Q: How does a nanobody grip a mostly helical surface where acidic and basic side chains lie among hydrophobic ones? Covering a charge costs it water, so it generally needs a polar partner in return. The target here is a putative pterin-4-alpha-carbinolamine dehydratase.

Target sequence: MDIKKLTEEEIKLNLSKVNDWKIENGKLHKLFKFKNFNEAISFIVGVSMICEKMNHHPEWSNVYGNVDVKLVTHKVAGITELDFQLAEKMDDIARRNVVTTKQSRSTLR

Starting nanobody: AVQLQASGGGFVQPGGSLRLSCAASGFTFGFYAMGWFRQAPGKEREFVSAISWTGVFTYYADSVKGRFTISRDNSKNTVYLQMNSLRAEDTATYYCAAREFLFQVGPEDVDYWGQGTQVTVSS

Modelled complex:
């Protein structure tokens, strides 16, 4: 199936379904803030495995605990459902790291 | 081995409701988009509904929009299809399906199929 560029209305609807993503310069943008570098790298590695399976890769950078992420689908010069599916997964992976760490610390009963 | 076990089918009168369930095992459920397809006798298997990895995005065939609701519970490795206002044309075998990511999927793009559950809508 061909991937189609989303309309502005479709983008607004999808933005309401993901956490703290914004449109910046025609790209879907979020800054992820982690406690330390190890958590940031763990996030990047986990996301990278998904990106390879999807054949869809972010524009991103990492400074310490910060991972700056921009998503766009270049072959249609716009934002697609694929960008939002990746955004959804990034939010999930980031949340799992916090939950897993919390569960490990709190299960001493 | 991968298993998708669909259940909840049955006989129902027009206007009635059914809830299908599909329990999954043998793969990491949270990394898969889930969906439902259906096939009536003598017809091609057709897309019904799909839901993204965490449940944030849902998709429906035009013929079922407003009547069917897909959901998932990743703690139970289960996807659901709530079917309301059923019509005779909804009669089919319903198959749950899994694929590693979601972008409106034809049957040839599905990674794993369930065995299916029969839904019969008749007066």
């Amino acid at each position: 199936m061909d991937i189609k560029k989303l309309t502005e209305e479709e983008i607004k609807l999808n933005l309401s379904k993901v956490n703290d993503w914004k449109i910046e310069n025609g790209k879907l943008h979020k800054l992820f803030k982690f406690k330390n570098f190890n958590e940031a790298i763990s996030f990047i590695v986990g996301v990278s495995m998904i990106c390879e399976k999807m054949n869809h890769h972010p524009e991103w950078s990492n400074v310490y605990g910060n991972v700056d992420v921009k998503l766009v689908t270049h072959k249609v010069a716009g934002i697609t459902e694929l960008d939002f599916q990746l955004a959804e997964k990034m939010d999930d992976i980031a949340r799992r790291n916090v939950v897993t760490t919390k569960q490990s610390r709190s299960t001493l009963r | 081995a991968v298993q998708l076990q669909a259940s909840g089918g049955g006989f129902v009168q027009p206007g009635g409701s059914l809830r299908l369930s599909c329990a999954a095992s043998g793969f990491t459920f949270g990394f898969y988009a889930m969906g439902w397809f259906r096939q009536a006798p003598g017809k091609e298997r057709e897309f019904v509904s799909a839901i993204s990895w965490t449940g944030v995005f849902t998709y429906y065939a035009d013929s079922v929009k407003g009547r069917f609701t897909i959901s998932r519970d990743n703690s139970k490795n289960t996807v659901y299809l709530q079917m309301n206002s059923l019509r005779a044309e909804d009669t089919a075998t319903y198959y749950c399906a899994a694929r590693e990511f979601l972008f409106q999927v034809g049957p040839e793009d599905v990674d794993y199929w369930g065995q299916g559950t029969q839904v019969t809508v008749s007066s």

A: Comparing variants with the current lead, initially this nanobody, shows which chemistry suits each spot. Every verdict and structure here comes from computation rather than experiment. Numbering runs sequentially along each chain, without an antibody scheme.

Q: Do F31D in CDR1 and F103R in CDR3 together reduce the binder's affinity?

A: No, predicted affinity increases, and this design becomes the current lead. F31 lies against target K89, whereas D31 forms salt bridges with target K89 and R96. R103 gives up the phenylalanine's contact with target M1, D2 and I3 for only glancing ones. The charge pairing plausibly drives the gain, but neither change is isolated.

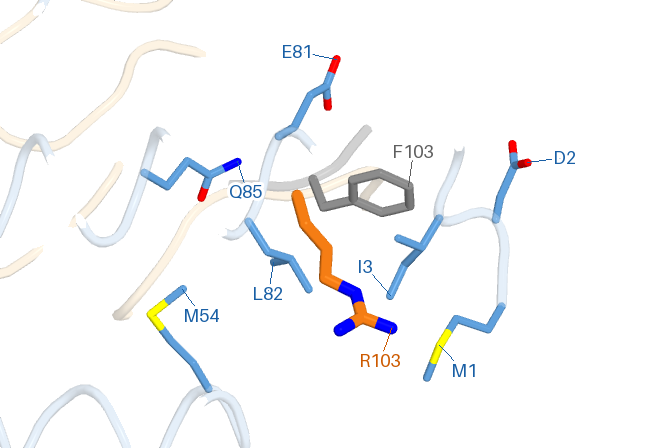
F103R is shown near target M1, I3, M54 and Q85, with the old side chain gray, the new one orange and target residues blue. The close-ups each come from a single predicted structure, whose polar contacts are dashed; the text counts only contacts that most of the models share.

Q: Should E100R in CDR3 be avoided?

A: Yes, predicted binding drops. E100 forms a salt bridge with target K53. Arginine puts a positive charge beside that lysine, probably turning attraction into repulsion.

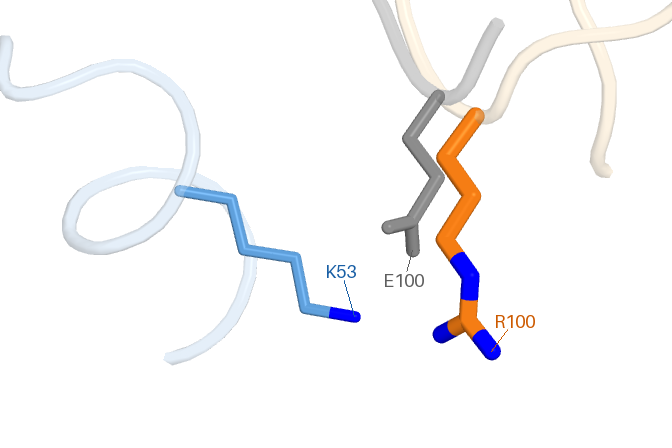
E100R is shown beside target K53.

Q: Could D31F, with V56G in CDR2, weaken the interaction?

A: Yes, it is predicted to weaken greatly, and no reliable binding arrangement emerges. The design removes the acid that pairs with target K89 and R96, and the valine that rests on target E88. Glycine may also loosen the loop, but the two effects cannot be separated.

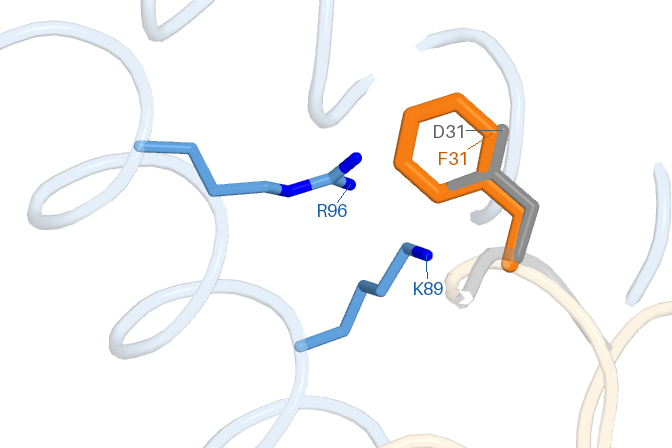
D31F is shown near target K89 and R96, with the variant laid onto the earlier design's pose.

Q: Do W53Y in CDR2 and R103L strengthen the binder's hold?

A: No, modelled binding gets far weaker, and the binder's placement is uncertain. In the current lead, W53 spans target I50, Q85, E88 and K89, while R103 only grazes the target. That makes the smaller ring the likelier cause, though this pair cannot establish it.

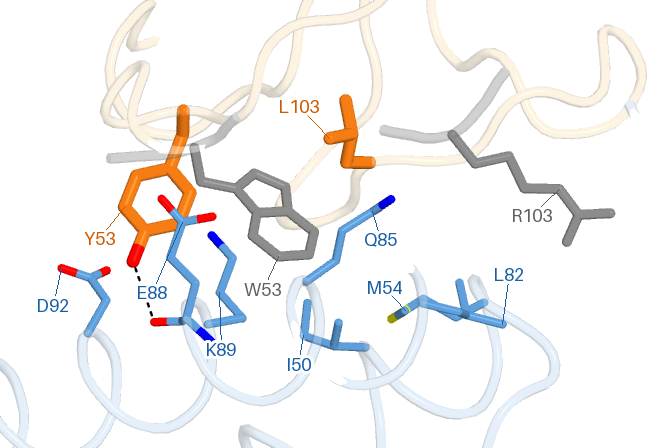
W53Y and R103L are shown with target I50, M54, Q85, E88 and K89.

Q: What consequence does T54W in CDR2 have?

A: Predicted binding becomes much weaker, with no dependable structure. T54 hydrogen-bonds to target E88 through both backbone and side chain, and touches target D92. Tryptophan lacks the hydroxyl and may be too bulky here.

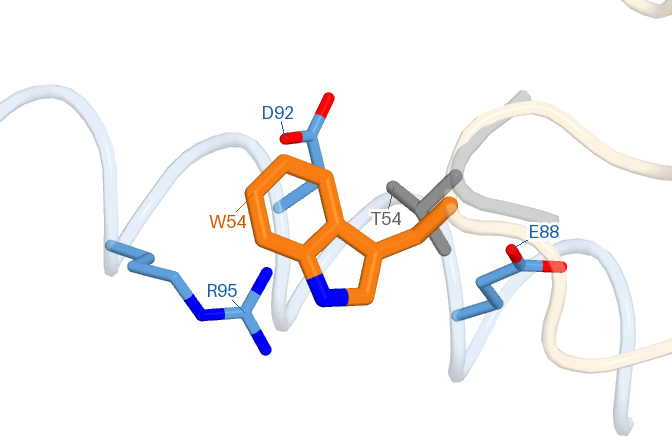
T54W is shown with target E88, D92 and R95.

Q: Say F101M goes into CDR3. Gain, loss, or no real change?

A: A predicted loss. Both side chains lie against target K53 and M54, but the flat ring may fit better than a flexible chain. Elsewhere, binder L102 gains contact with target Q85, while binder W53 loses target I50.

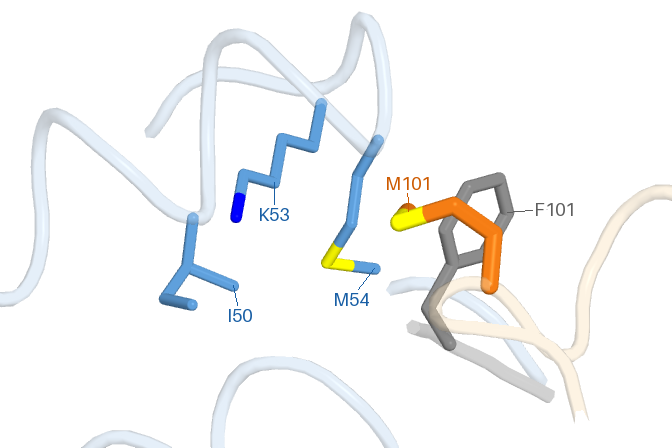
F101M is shown with target I50, K53 and M54.

Q: Do G30Y in CDR1 and F57S in CDR2 reduce affinity?

A: Yes, computed affinity falls sharply, and no convincing complex forms. G30 only brushes target K89, but F57 covers target N14, K17, V18, F84 and E88. Serine probably cannot cover that patch, although bulk at position 30 may contribute too.

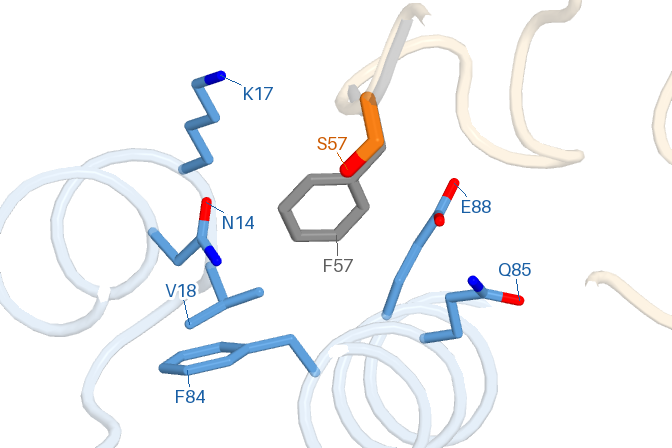
F57S is shown near target N14, K17, V18, F84 and E88, with the variant laid onto the earlier design's pose.

Q: Should S52K in CDR2 be avoided?

A: Yes, predicted binding drops steeply, leaving the binder without a clear position. S52 hydrogen-bonds to target E88. Lysine offers a complementary charge, but is probably too long for the space the small hydroxyl occupies.

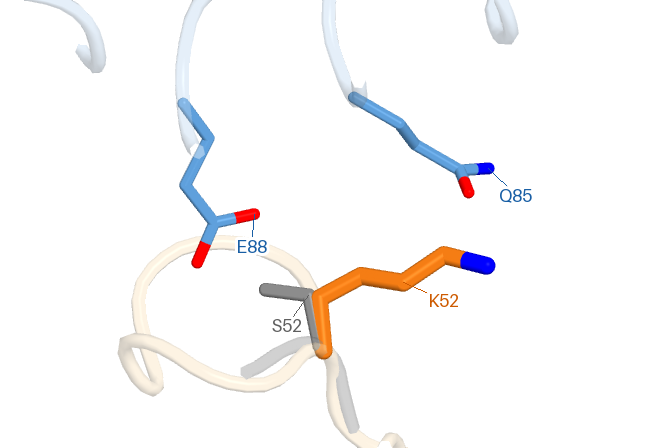
S52K is shown near target Q85 and E88, with the variant laid onto the earlier design's pose.

Q: Could V56R weaken the interaction?

A: Yes, it is expected to weaken considerably. V56 rests against target E88, and the arginine design has no trustworthy structure. With glycine also faring badly in a paired design, a compact, branched side chain may suit this spot.

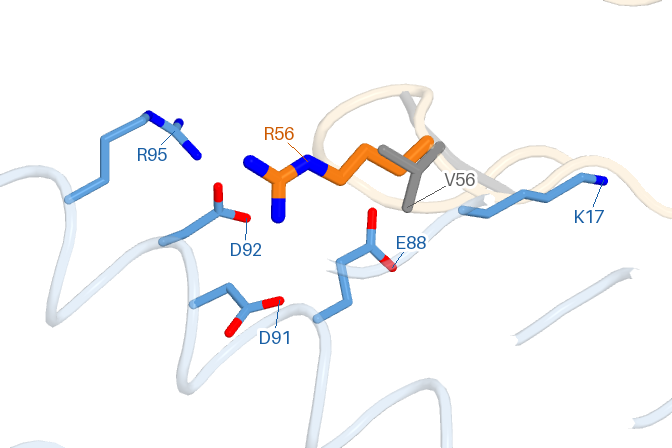
V56R is shown with target K17, E88, D91, D92 and R95.

Q: Do G30W and F101E strengthen the hold?

A: No, predicted binding gets far weaker, with no settled arrangement. Tryptophan adds bulk where glycine skims target K89, and glutamate replaces the ring lying on target K53 and M54. Either crowding or lost hydrophobic contact could be responsible.

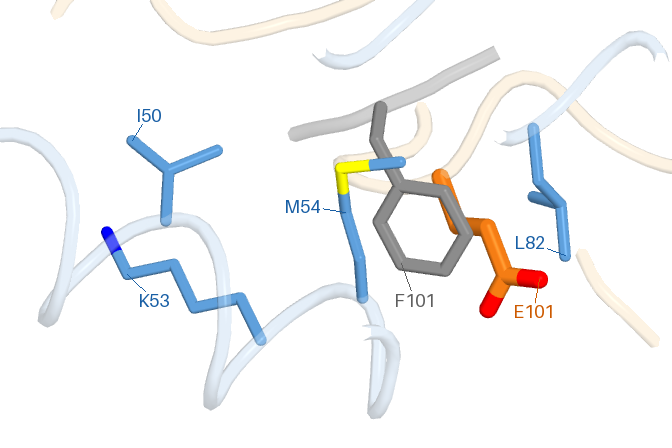
F101E is shown with target I50, K53, M54 and L82.

Q: What does A33V in CDR1 do to binding?

A: Predicted binding becomes stronger, so V33 joins D31 and R103 in the current lead. Neither alanine nor valine touches the target consistently, so the contacts do not explain the gain. Valine might help support the binding loops.

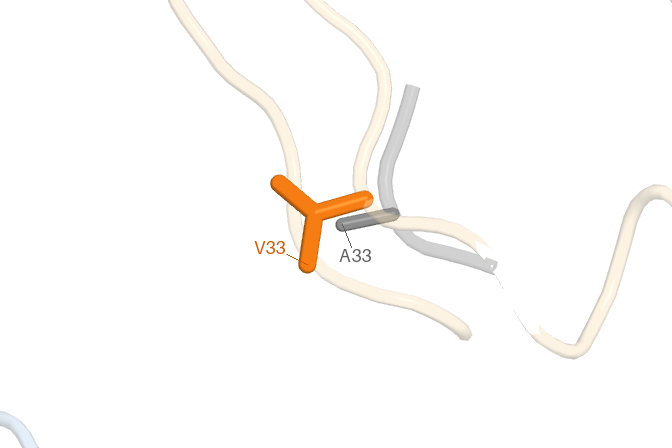
A33V is shown with no target residue close enough to be drawn.

Q: Suppose CDR3 takes Q104I. Gain, loss, or no real change?

A: A large predicted loss. Q104 only grazes target M1, and isoleucine has no lasting contact. Elsewhere, binder W53 loses packing against target I50 and E88, as does binder E100 against target K53. Binder T54, F101 and R103 gain contacts, apparently without compensating. The glutamine may matter through loop shape.

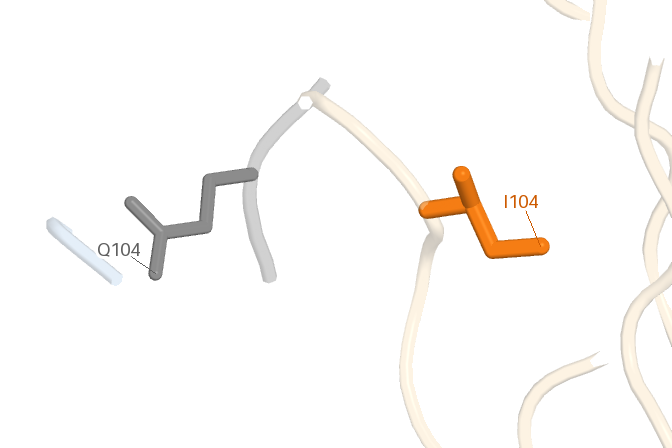
Q104I is shown with the old binder laid onto the new pose and no target residue close enough to be drawn.

Q: Do F101M and its neighbor L102D reduce affinity?

A: Yes, predicted affinity decreases greatly, and the complex is uncertain. F101 lies on target K53 and M54, and the backbone of L102 hydrogen-bonds to target Q85. F101M alone costs less in an earlier lead, suggesting that aspartate adds harm, perhaps by burying an unpaired charge.

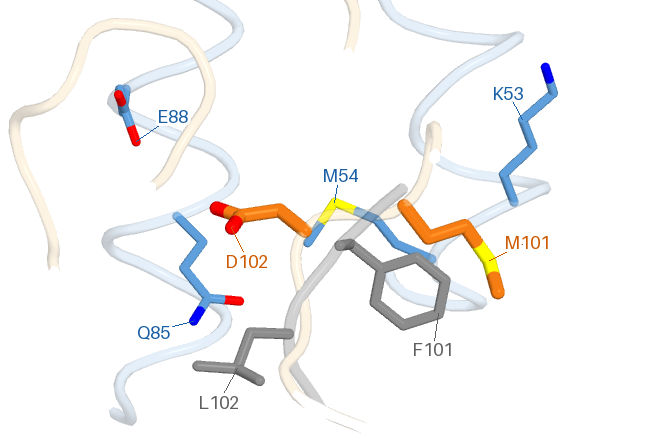
F101M and L102D are shown with target K53, M54, Q85 and E88.

Q: Does V105L in CDR3 strengthen the hold?

A: Yes, modelled binding strengthens, and the current lead now includes L105. Valine scarcely reaches target M1, while the longer leucine settles against it, a hydrophobic match that plausibly explains the gain. Binder T54 also gains packing against target E88, while binder V56 loses target K17.

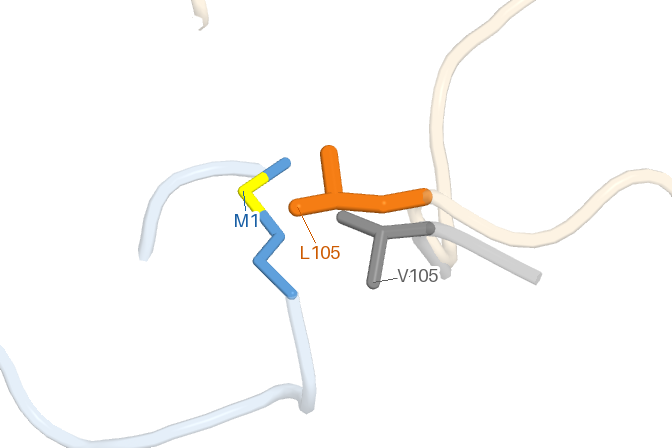
V105L is shown beside target M1.

Q: What consequence does W53Y have on its own?

A: Predicted binding becomes far weaker. Tyrosine keeps the backbone hydrogen bond to target E88 and still lies against target E88 and K89, but loses target I50 and Q85. Tryptophan's broader double ring appears necessary to span them all.

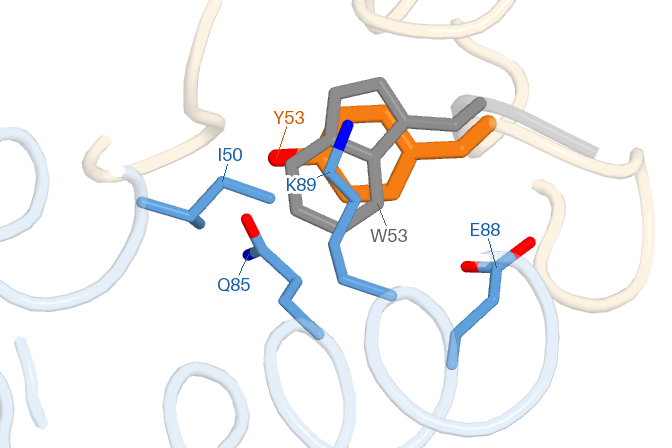
W53Y is shown with target I50, Q85, E88 and K89.

Q: Say the binder carries T54R. Gain, loss, or no real change?

A: A predicted loss. Arginine keeps the backbone hydrogen bond to target E88 and adds a salt bridge to target D92. However, it loses the side-chain bond to E88 and sits near positively charged target R95, while binder W53 loses target I50. As with tryptophan here, losing the small hydroxyl seems costly.

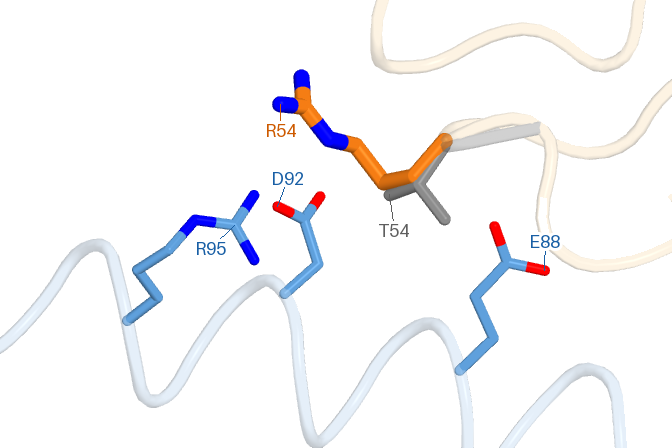
T54R is shown with target E88, D92 and R95.

Q: Which design ranks highest overall?

A: The one carrying F31D, A33V, F103R and V105L. It is predicted to bind far better than the start, with a confidently modelled interface.

Its sequence: AVQLQASGGGFVQPGGSLRLSCAASGFTFGDYVMGWFRQAPGKEREFVSAISWTGVFTYYADSVKGRFTISRDNSKNTVYLQMNSLRAEDTATYYCAAREFLRQLGPEDVDYWGQGTQVTVSS

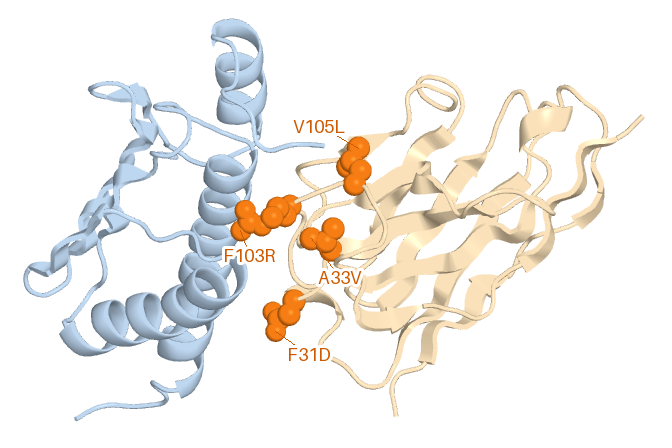
The whole final complex is shown with the target pale blue, the binder pale orange and the side chains that differ from the start as orange spheres.

Q: What does this target want from a binder?

A: The predictions favor a CDR2 fitted closely around target E88, with small hydroxyls at binder S52 and T54 and a compact V56. Broad aromatics flank these: W53 reaches target I50 and Q85, and F57 covers the patch around target V18 and F84. Binder Y59 adds a hydrogen bond to target E81.

They also favor acids facing the target's bases, with D31 at target K89 and R96, and E100 at target K53. In CDR3, they favor the F101 ring on target K53 and M54, and leucines 102 and 105 against target M1. In this design R103 hydrogen-bonds to the backbone of target M54, though its separate worth is unknown. Binder V33 and Q104 are preferred despite little or no direct contact.

The predictions argue against long or bulky replacements at binder positions 52, 54 and 56, even positive ones near the target's acids, and against a smaller ring at 53 or a positive charge at 100. Bulk at 30 and acids at 101 or 102 also look unfavorable, though that evidence comes only from paired changes.